# Fitting a two-helix binder to a DUF1127 protein

The starting design is an 83-residue minibinder that lays two helices along a helical stretch of its target, a DUF1127 domain-containing protein from Paracoccaceae.

Target sequence: MTSISTNQTARPASFFGRLIARLVERQQQAQAYRVTRRELSALTERELADLGITRGMIEDISAQAARRA

Starting design: PPLAGLTPEERRRVRLRELEENIREIIRIAVDLLRRAYREFKEEHGGSLTPELRREFMREAGKPARGFLRNAIRQEILEFLNQ

Predicted structure:
Amino acid sequence: MTSISTNQTARPASFFGRLIARLVERQQQAQAYRVTRRELSALTERELADLGITRGMIEDISAQAARRA
Amino acid sequence: PPLAGLTPEERRRVRLRELEENIREIIRIAVDLLRRAYREFKEEHGGSLTPELRREFMREAGKPARGFLRNAIRQEILEFLNQ
């Protein structure tokens, strides 16, 4: 079961610090998704073709951008 | 569908709906993470919390949650206004 010895003198700051990091990471990923989708969706078919992208690929590319963020 | 062919009014409506959806997602992220954090905090304290520990969690998790919400929502609103 869970060890408790590490919290003997530790303040909840490390726990809540991890919460902050999770919130920041999740927001960065969501922002990367939204920015990528918005920018690629604004392109014309010719512009997408110049990048080697079809309009049907935008969702997958945007999801991948979120994972890399 | 692409924005081409939409009137200015229709484009504004699409952008407003997008803003609303983004803000709802930001709130969902915070709620989901707070629920997870609350469960983890209970497990670190034997599976249940005294009233004092529950109040401590609300106070200490509330600070970063409010900061996250304020900053993320502000950023979405600023991006919307700059369009």

At one end, the binder's F41, F57 and A61 gather around the target's F16, with F41 also reaching target F15. In the middle, binder L33 and F68 flank target L23. Farther along, binder E18 and E76 form salt bridges with target R37 and R34.

Every structure and binding effect here is inferred by computation, not observed in an experiment. Each variant carries replacements in the binder and is compared with the baseline, the best design up to that point.

## 1. L34->F/A37->S/E56->R

L34 grazes the target's L19, A37 rests against target F15 and L19, and E56 pairs with target R11. What do these replacements do to affinity?

Result: Nothing meaningful; predicted affinity holds steady, and the baseline stays.

F34 finds no lasting contact, S37 keeps alanine's neighbours, and R56 trades the salt bridge for contact with target P12. That bridge may be dispensable, though the effects could also cancel.

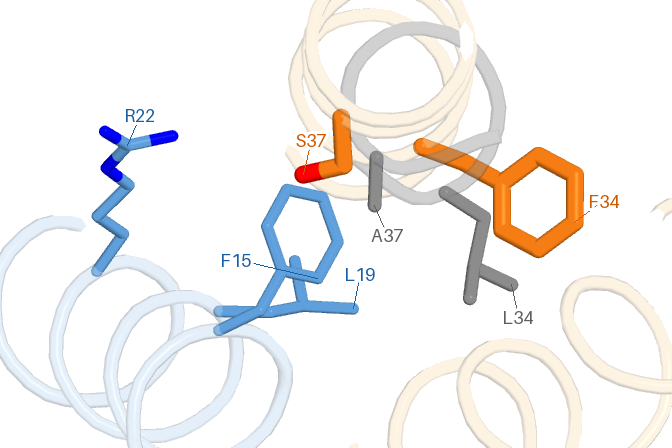
A37->S and L34->F beside target F15, L19 and R22, with old side chains gray, new ones orange and target residues blue. These views use one predicted model apiece and draw its polar contacts as dashes; the text counts only contacts that most of the models share.

## 2. N22->K/E76->V

N22 leans on the target's R34, and E76 forms a salt bridge with it. On a budget that covers only improvements, does this variant qualify?

Result: It doesn't; predicted binding goes down.

No reliable placement emerges. Adding a positive charge beside an arginine while removing its acidic partner is a plausible cause.

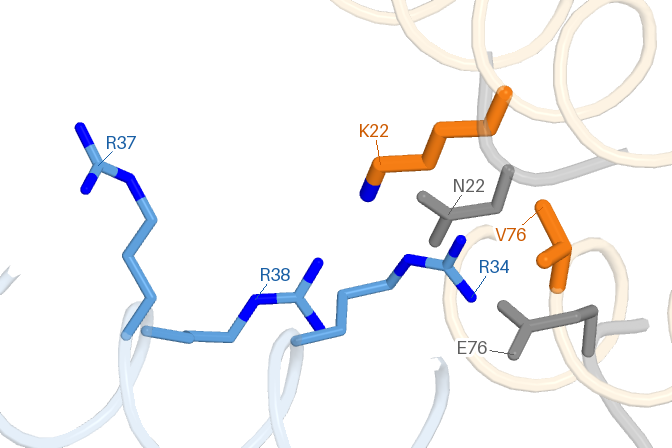
N22->K and E76->V near target R34, R37 and R38.

## 3. A65->W/A72->Y

A65 brushes the target's L23, and A72 sits against target Q27. Is this variant worth synthesizing for tighter binding?

Result: No, it is predicted to bind worse.

Its position on the target is uncertain. Two large rings in place of methyl groups may crowd the interface, though either could be responsible.

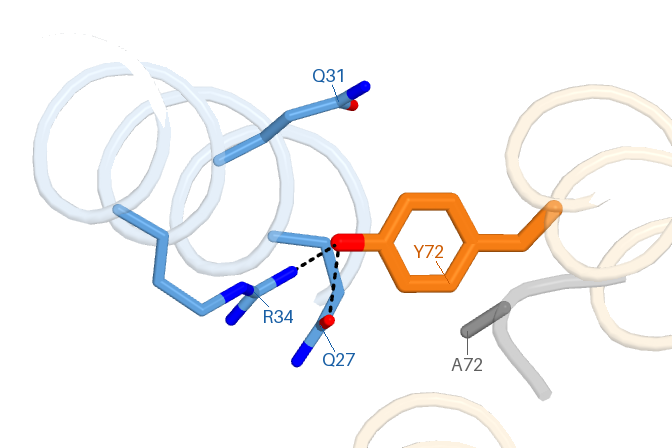
A72->Y near target Q27, Q31 and R34.

## 4. E25->Q/F57->Y

E25 only skims the target's A30, while F57 lies against target F16. Does this pair favour binding or disfavour it?

Result: Favours it, by prediction, and the variant becomes the baseline.

Q25 hydrogen-bonds to target R34, and Y57 reaches target F15 as well as F16. Either the polar link or the broader aromatic contact could account for the gain.

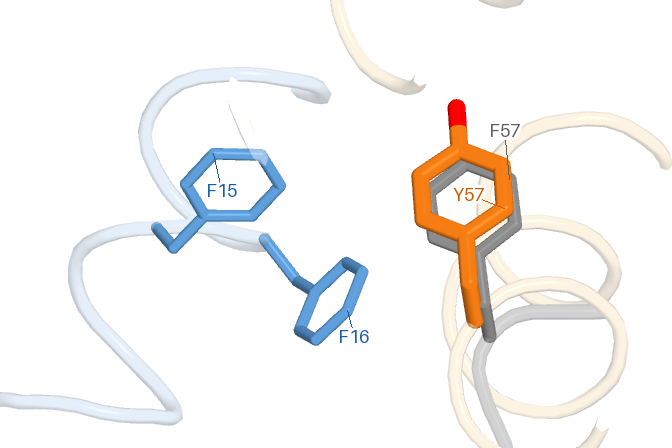
F57->Y beside target F15 and F16.

## 5. R36->Y/E76->A

R36 is at the fringe of the target's R22, and E76 pairs with target R34. How does affinity respond?

Result: Predicted affinity falls.

Y36 remains peripheral and A76 has no stable partner, although binder Q25 picks up target A30. Both variants that remove E76 fare worse, suggesting that its salt bridge matters, but neither isolates it.

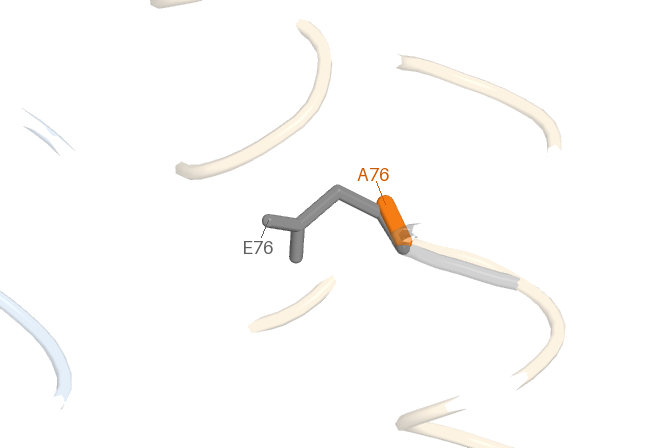
E76->A, with the old binder laid onto the new pose and no target residue close enough to draw.

## 6. N22->F/L34->M/Y57->R

N22 hydrogen-bonds to the target's R34, L34 grazes target L19, and Y57 covers target F15 and F16. Does this variant earn a place in the budget?

Result: It doesn't; predicted binding drops sharply.

The binder has no dependable docking position. Phenylalanine cannot make asparagine's hydrogen bond, and arginine brings charge to an aromatic patch. Both are plausible costs.

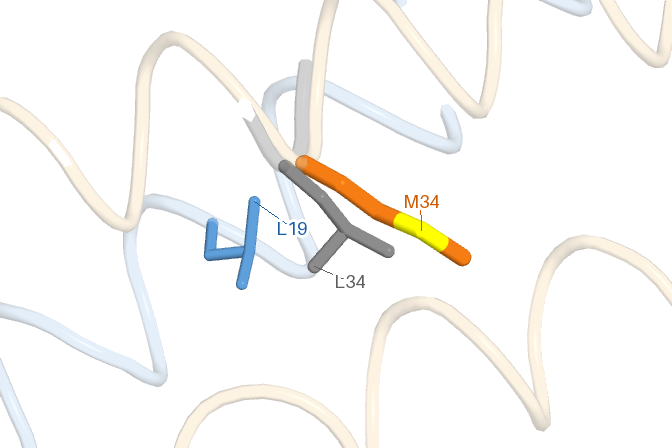
L34->M near target L19, laid onto the baseline's pose.

## 7. A61->G

The methyl group of A61 touches the target's F16. Is the glycine version worth making?

Result: No, it is expected to bind far worse.

The complex can no longer be modelled with confidence. Glycine removes the methyl and makes the backbone more flexible, so it probably unsettles the second helix where it meets the target.

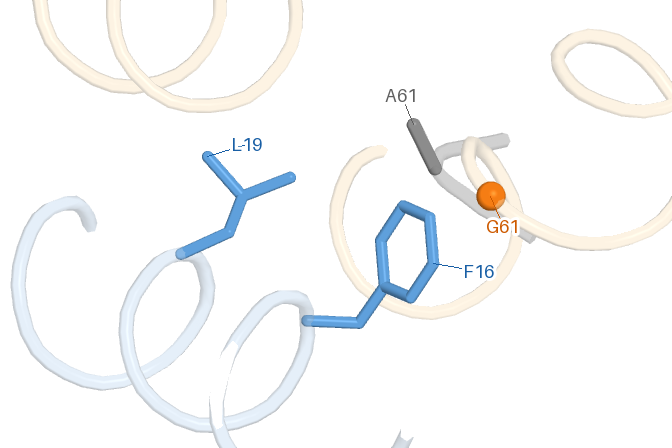
A61->G near target F16 and L19, laid onto the baseline's pose.

## 8. R36->E

R36 makes only glancing contact with the target's R22. Does reversing its charge help or hinder binding?

Result: It helps greatly in the prediction, and this is the new baseline.

E36 forms a salt bridge with target R26. Binder P64 and F68 also gain target L19 and V24 respectively, while binder A37 lets go of L19. The likely explanation is electrostatic: an acid suits a pair of target arginines better than another arginine does.

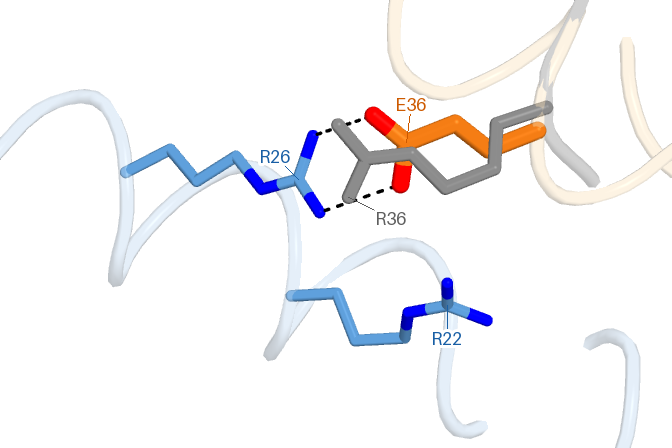
R36->E beside target R22 and R26, with the old binder laid onto the new pose.

## 9. F68->W

F68 nestles against the target's L23, V24 and Q27. What does a larger ring do to affinity?

Result: Lowers it, according to the prediction.

W68 touches target L23, R26 and Q27, hydrogen-bonding to Q27 and the L23 backbone. But the binder shifts, and despite some fresh contacts its N22 and Q25 lose their hydrogen bonds to target R34. Accommodating the indole seems to cost more than it returns.

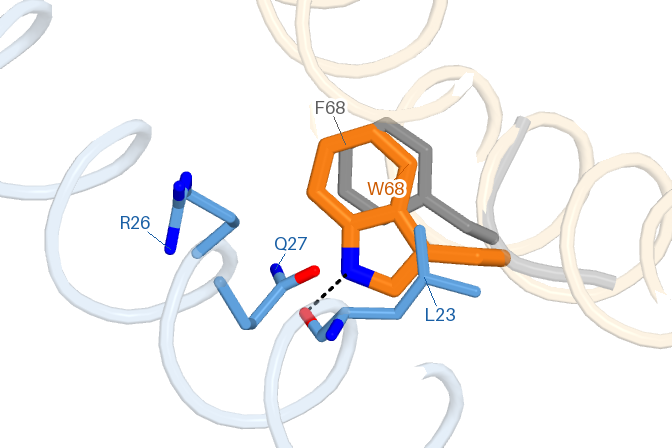
F68->W among target L23, R26 and Q27, with the old binder laid onto the new pose.

## 10. Q25->Y/E56->I/A65->M

Q25 hydrogen-bonds to the target's R34, while E56 and A65 just brush target F16 and L23 respectively. Does this trio make the cut as an improvement?

Result: It does; predicted binding rises, and all three carry into the baseline.

Y25 spreads across target A30, Y33 and A63, M65 settles against target L23, and I56 stays marginal. The pose shifts: binder E18 pairs with target R38, while binder N22 loses its hydrogen bond and E36 its bridge to target R26. Added nonpolar contact may outweigh those losses, though no replacement can claim sole credit.

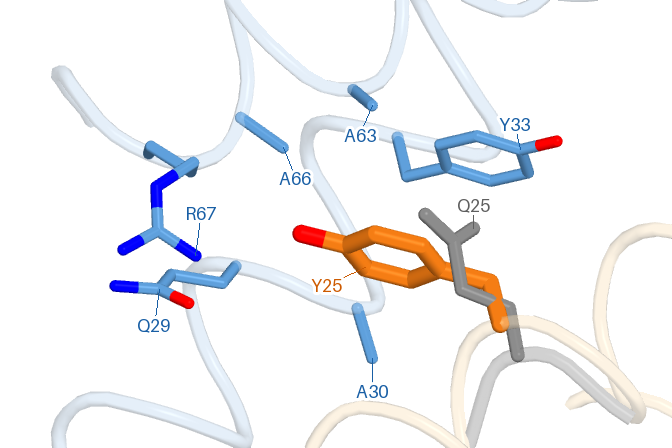
Q25->Y among target A30, Y33 and A63, with the old binder laid onto the new pose.

## 11. F41->H/P64->I

F41 contacts the target's F15 and F16, and P64 contacts target I20 and L23. Is this one worth synthesizing?

Result: No, its predicted binding is much weaker.

H41 holds only target F15, while I64 meets target F16, L19 and I20. Binder R28 also loses a salt bridge to target E59. The more polar histidine probably covers the aromatic patch poorly, and replacing proline may alter the helix's shape.

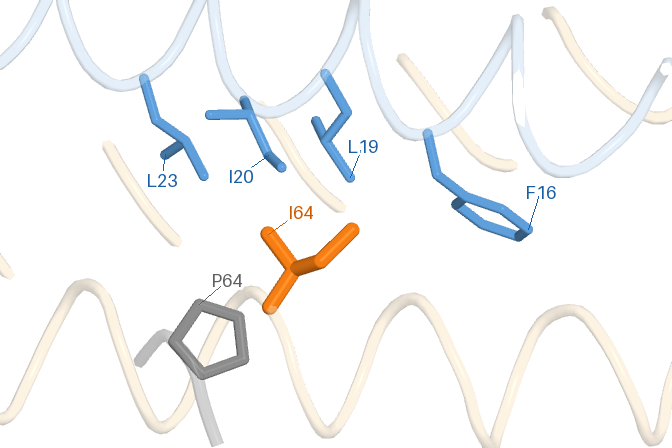
P64->I among target F16, L19, I20 and L23.

## 12. L33->E/F41->E

L33 sits among the target's L19, R22, L23 and R26, and F41 against target F15 and F16. Do acids here favour binding?

Result: They strongly disfavour it in the model.

E33 bridges to target R22 and R26, and E41 to target R18. However, they give up the target's leucines and F16, and the shifted pose pulls binder Y57 off F16 too. Salt bridges apparently cannot replace this hydrophobic contact.

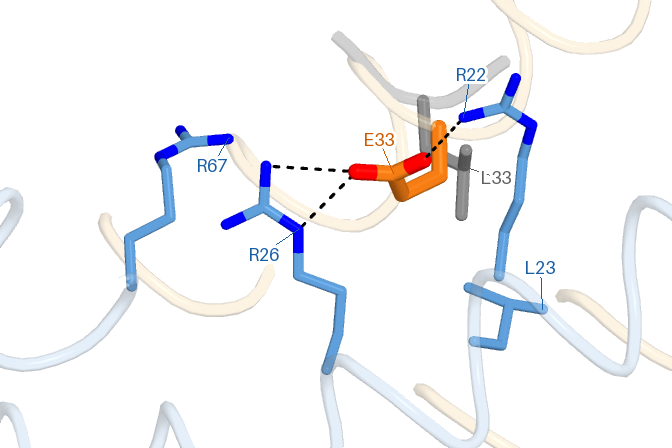
L33->E near target R22, L23 and R26, with the old binder laid onto the new pose.

## 13. E40->K/P64->D/F68->L

E40 touches the target's F15 and pairs with target R22. P64 meets target I20 and L23, and F68 meets target L23, R26 and Q27. Where does affinity go?

Result: Steeply down, as computed.

No trustworthy pose is found. Lysine would face an arginine, aspartate would put charge against hydrophobic residues, and leucine offers less surface than phenylalanine. Any could contribute.

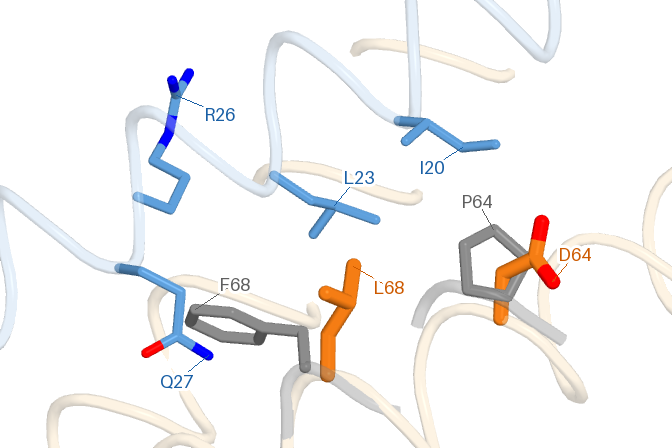
F68->L and P64->D near target I20, L23, R26 and Q27, laid onto the baseline's pose.

## 14. L33->H/A37->L/E40->H

L33 lies against the target's L19, R22, L23 and R26. A37 and E40 touch target F15, with E40 also bridging to R22. Does this variant merit a share of the budget?

Result: It doesn't; expected binding falls a long way.

The binding arrangement is unresolved. The likely costs are polarity beside the target's leucines, crowding at position 37 and a missing salt bridge.

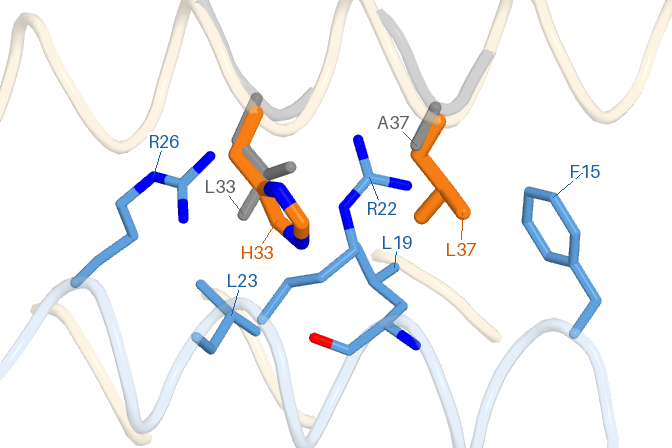
L33->H and A37->L near target F15, L19, R22, L23 and R26, laid onto the baseline's pose.

## 15. E18->W/E60->Y/E79->Q

E18 pairs with the target's R38, E60 rests on target F16, and E79 pairs with target R34. Should this variant be made?

Result: No, it is predicted to bind far worse.

The model offers no convincing placement. Stripping three acids from a binder that faces so many arginines plausibly weakens attraction, and the new rings may also fit poorly.

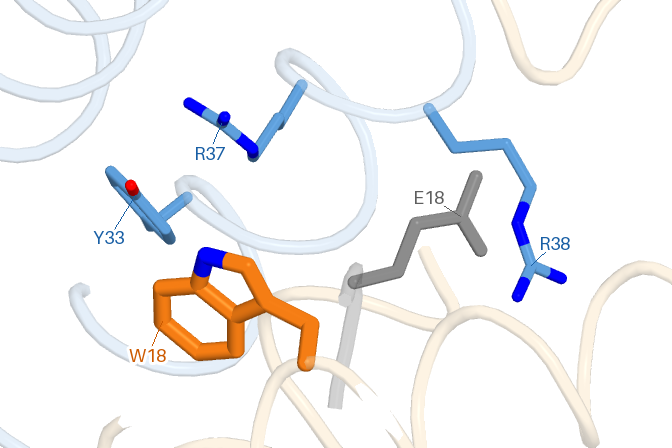
E18->W near target Y33, R37 and R38, laid onto the baseline's pose.

## 16. L33->M

L33 is surrounded by the target's L19, R22, L23 and R26. Is methionine favourable or unfavourable here?

Result: Very unfavourable to predicted binding.

M33 keeps the same neighbours, and the only loss is a like-charge approach between binder R15 and target R38, so the contacts don't explain the drop. Leucine's branched, less flexible shape may simply fit better.

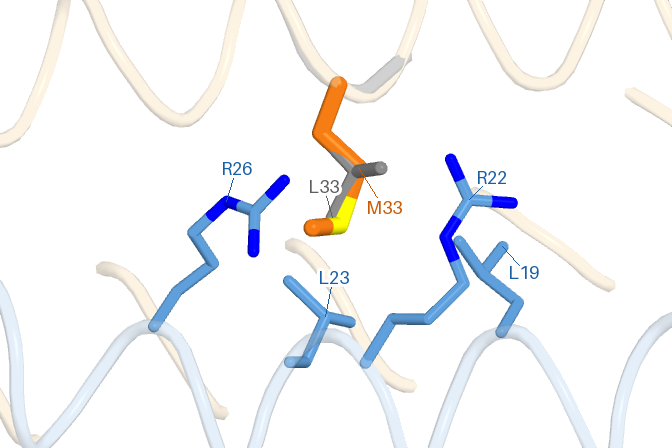
L33->M among target L19, R22, L23 and R26.

## 17. Y25->E

Y25 lies across the target's A30, Y33 and A63. What does restoring the original glutamate do to affinity?

Result: Lowers it substantially in the prediction.

E25 keeps target A30 and bridges to target R34, and a shift in pose restores the link from binder E36 to target R26. Yet it loses target Y33 and A63, suggesting that the ring's broad contact is worth more than these charge pairs.

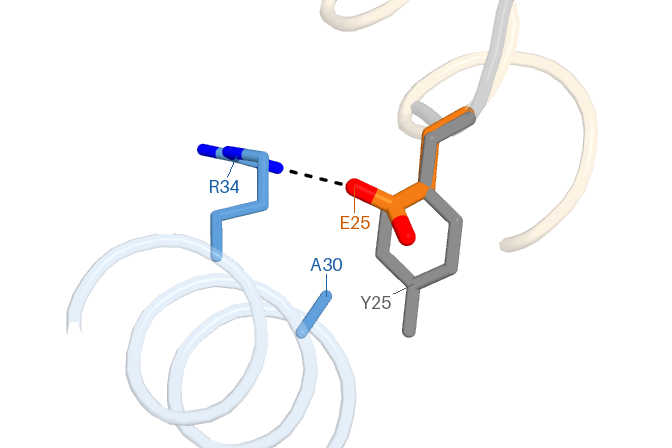
Y25->E near target A30 and R34, with the old binder laid onto the new pose.

## 18. Y57->H/F68->M

Y57 covers the target's F15 and F16. F68 touches target L23, R26 and Q27, with a backbone hydrogen bond to Q27. Does this pair qualify as an improvement?

Result: It doesn't; modelled binding declines.

H57 retains both phenylalanines, but M68 keeps only target L23. That reduced reach is the visible suspect, though histidine's smaller, more polar ring may share the blame.

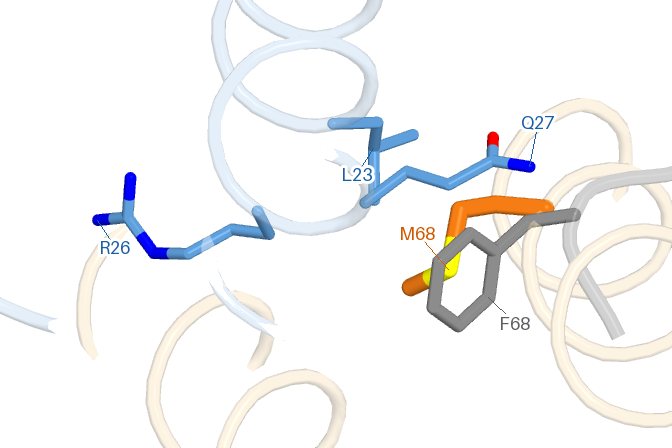
F68->M near target L23, R26 and Q27.

## 19. E44->D

E44 rests against the target's F15 and pairs with target R18. Is the shorter acid worth synthesizing for tighter binding?

Result: Probably not; predicted binding looks unchanged, and the baseline keeps E44.

D44 loses the salt bridge and only skims target F15. These contacts, at the edge of the interface, appear to contribute little.

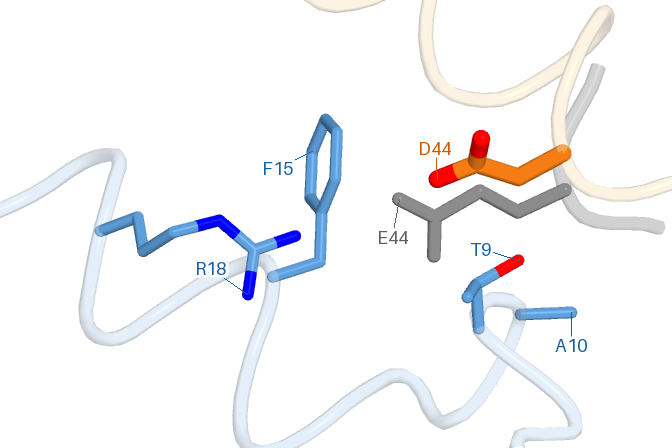
E44->D near target T9, A10, F15 and R18.

## What this target wants

The best design is variant 10, which carries E25->Y/R36->E/E56->I/F57->Y/A65->M relative to the start. It is predicted to bind far better than the starting design, with a confidently modelled interface.

Final design: PPLAGLTPEERRRVRLRELEENIRYIIRIAVDLLREAYREFKEEHGGSLTPELRRIYMREAGKPMRGFLRNAIRQEILEFLNQ

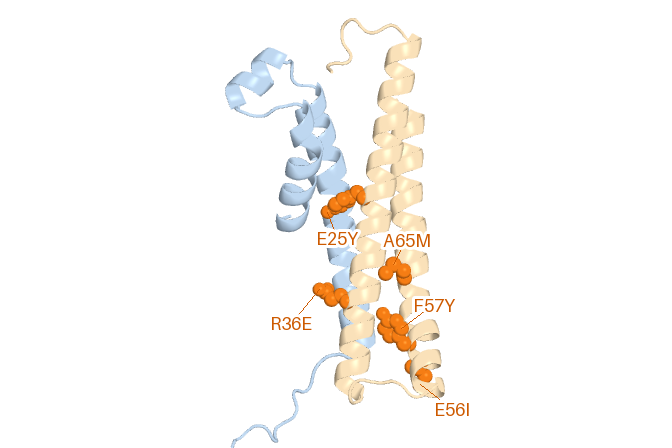
The final complex, with the target pale blue, the binder pale orange and side chains that differ from the start as orange spheres.

The predictions favour a hydrophobic strip bordered by acids. Along the strip, they prefer aromatic binder residues at 41 and 57 against the target's F15 and F16, leucine at 33 against target L19 and L23, and phenylalanine at 68 against target L23 and Q27. Tyrosine at 25 extends the surface to target Y33 and A63. The single replacements at 25, 33 and 68 give the clearest evidence, and the last two suggest that shape matters as well as hydrophobicity. P64 and M65 add contact with target L23, though neither is tested alone.

Around the strip, the predictions favour glutamates facing the target's arginines. Binder E36 is the best-supported case, and in the final design it joins E40 in pairing with target R22. Binder E76 and E79 pair with target R34, and binder E18 with target R38, though their support comes from combined replacements. Position 44 tolerates a shorter acid.

The predictions argue against glycine at binder position 61, positive charge facing the target's arginines, and extra bulk at 68 or at 65 and 72 together. They also discourage trading hydrophobic contact for salt bridges: acids appear to pay off beside the strip, but not in place of it.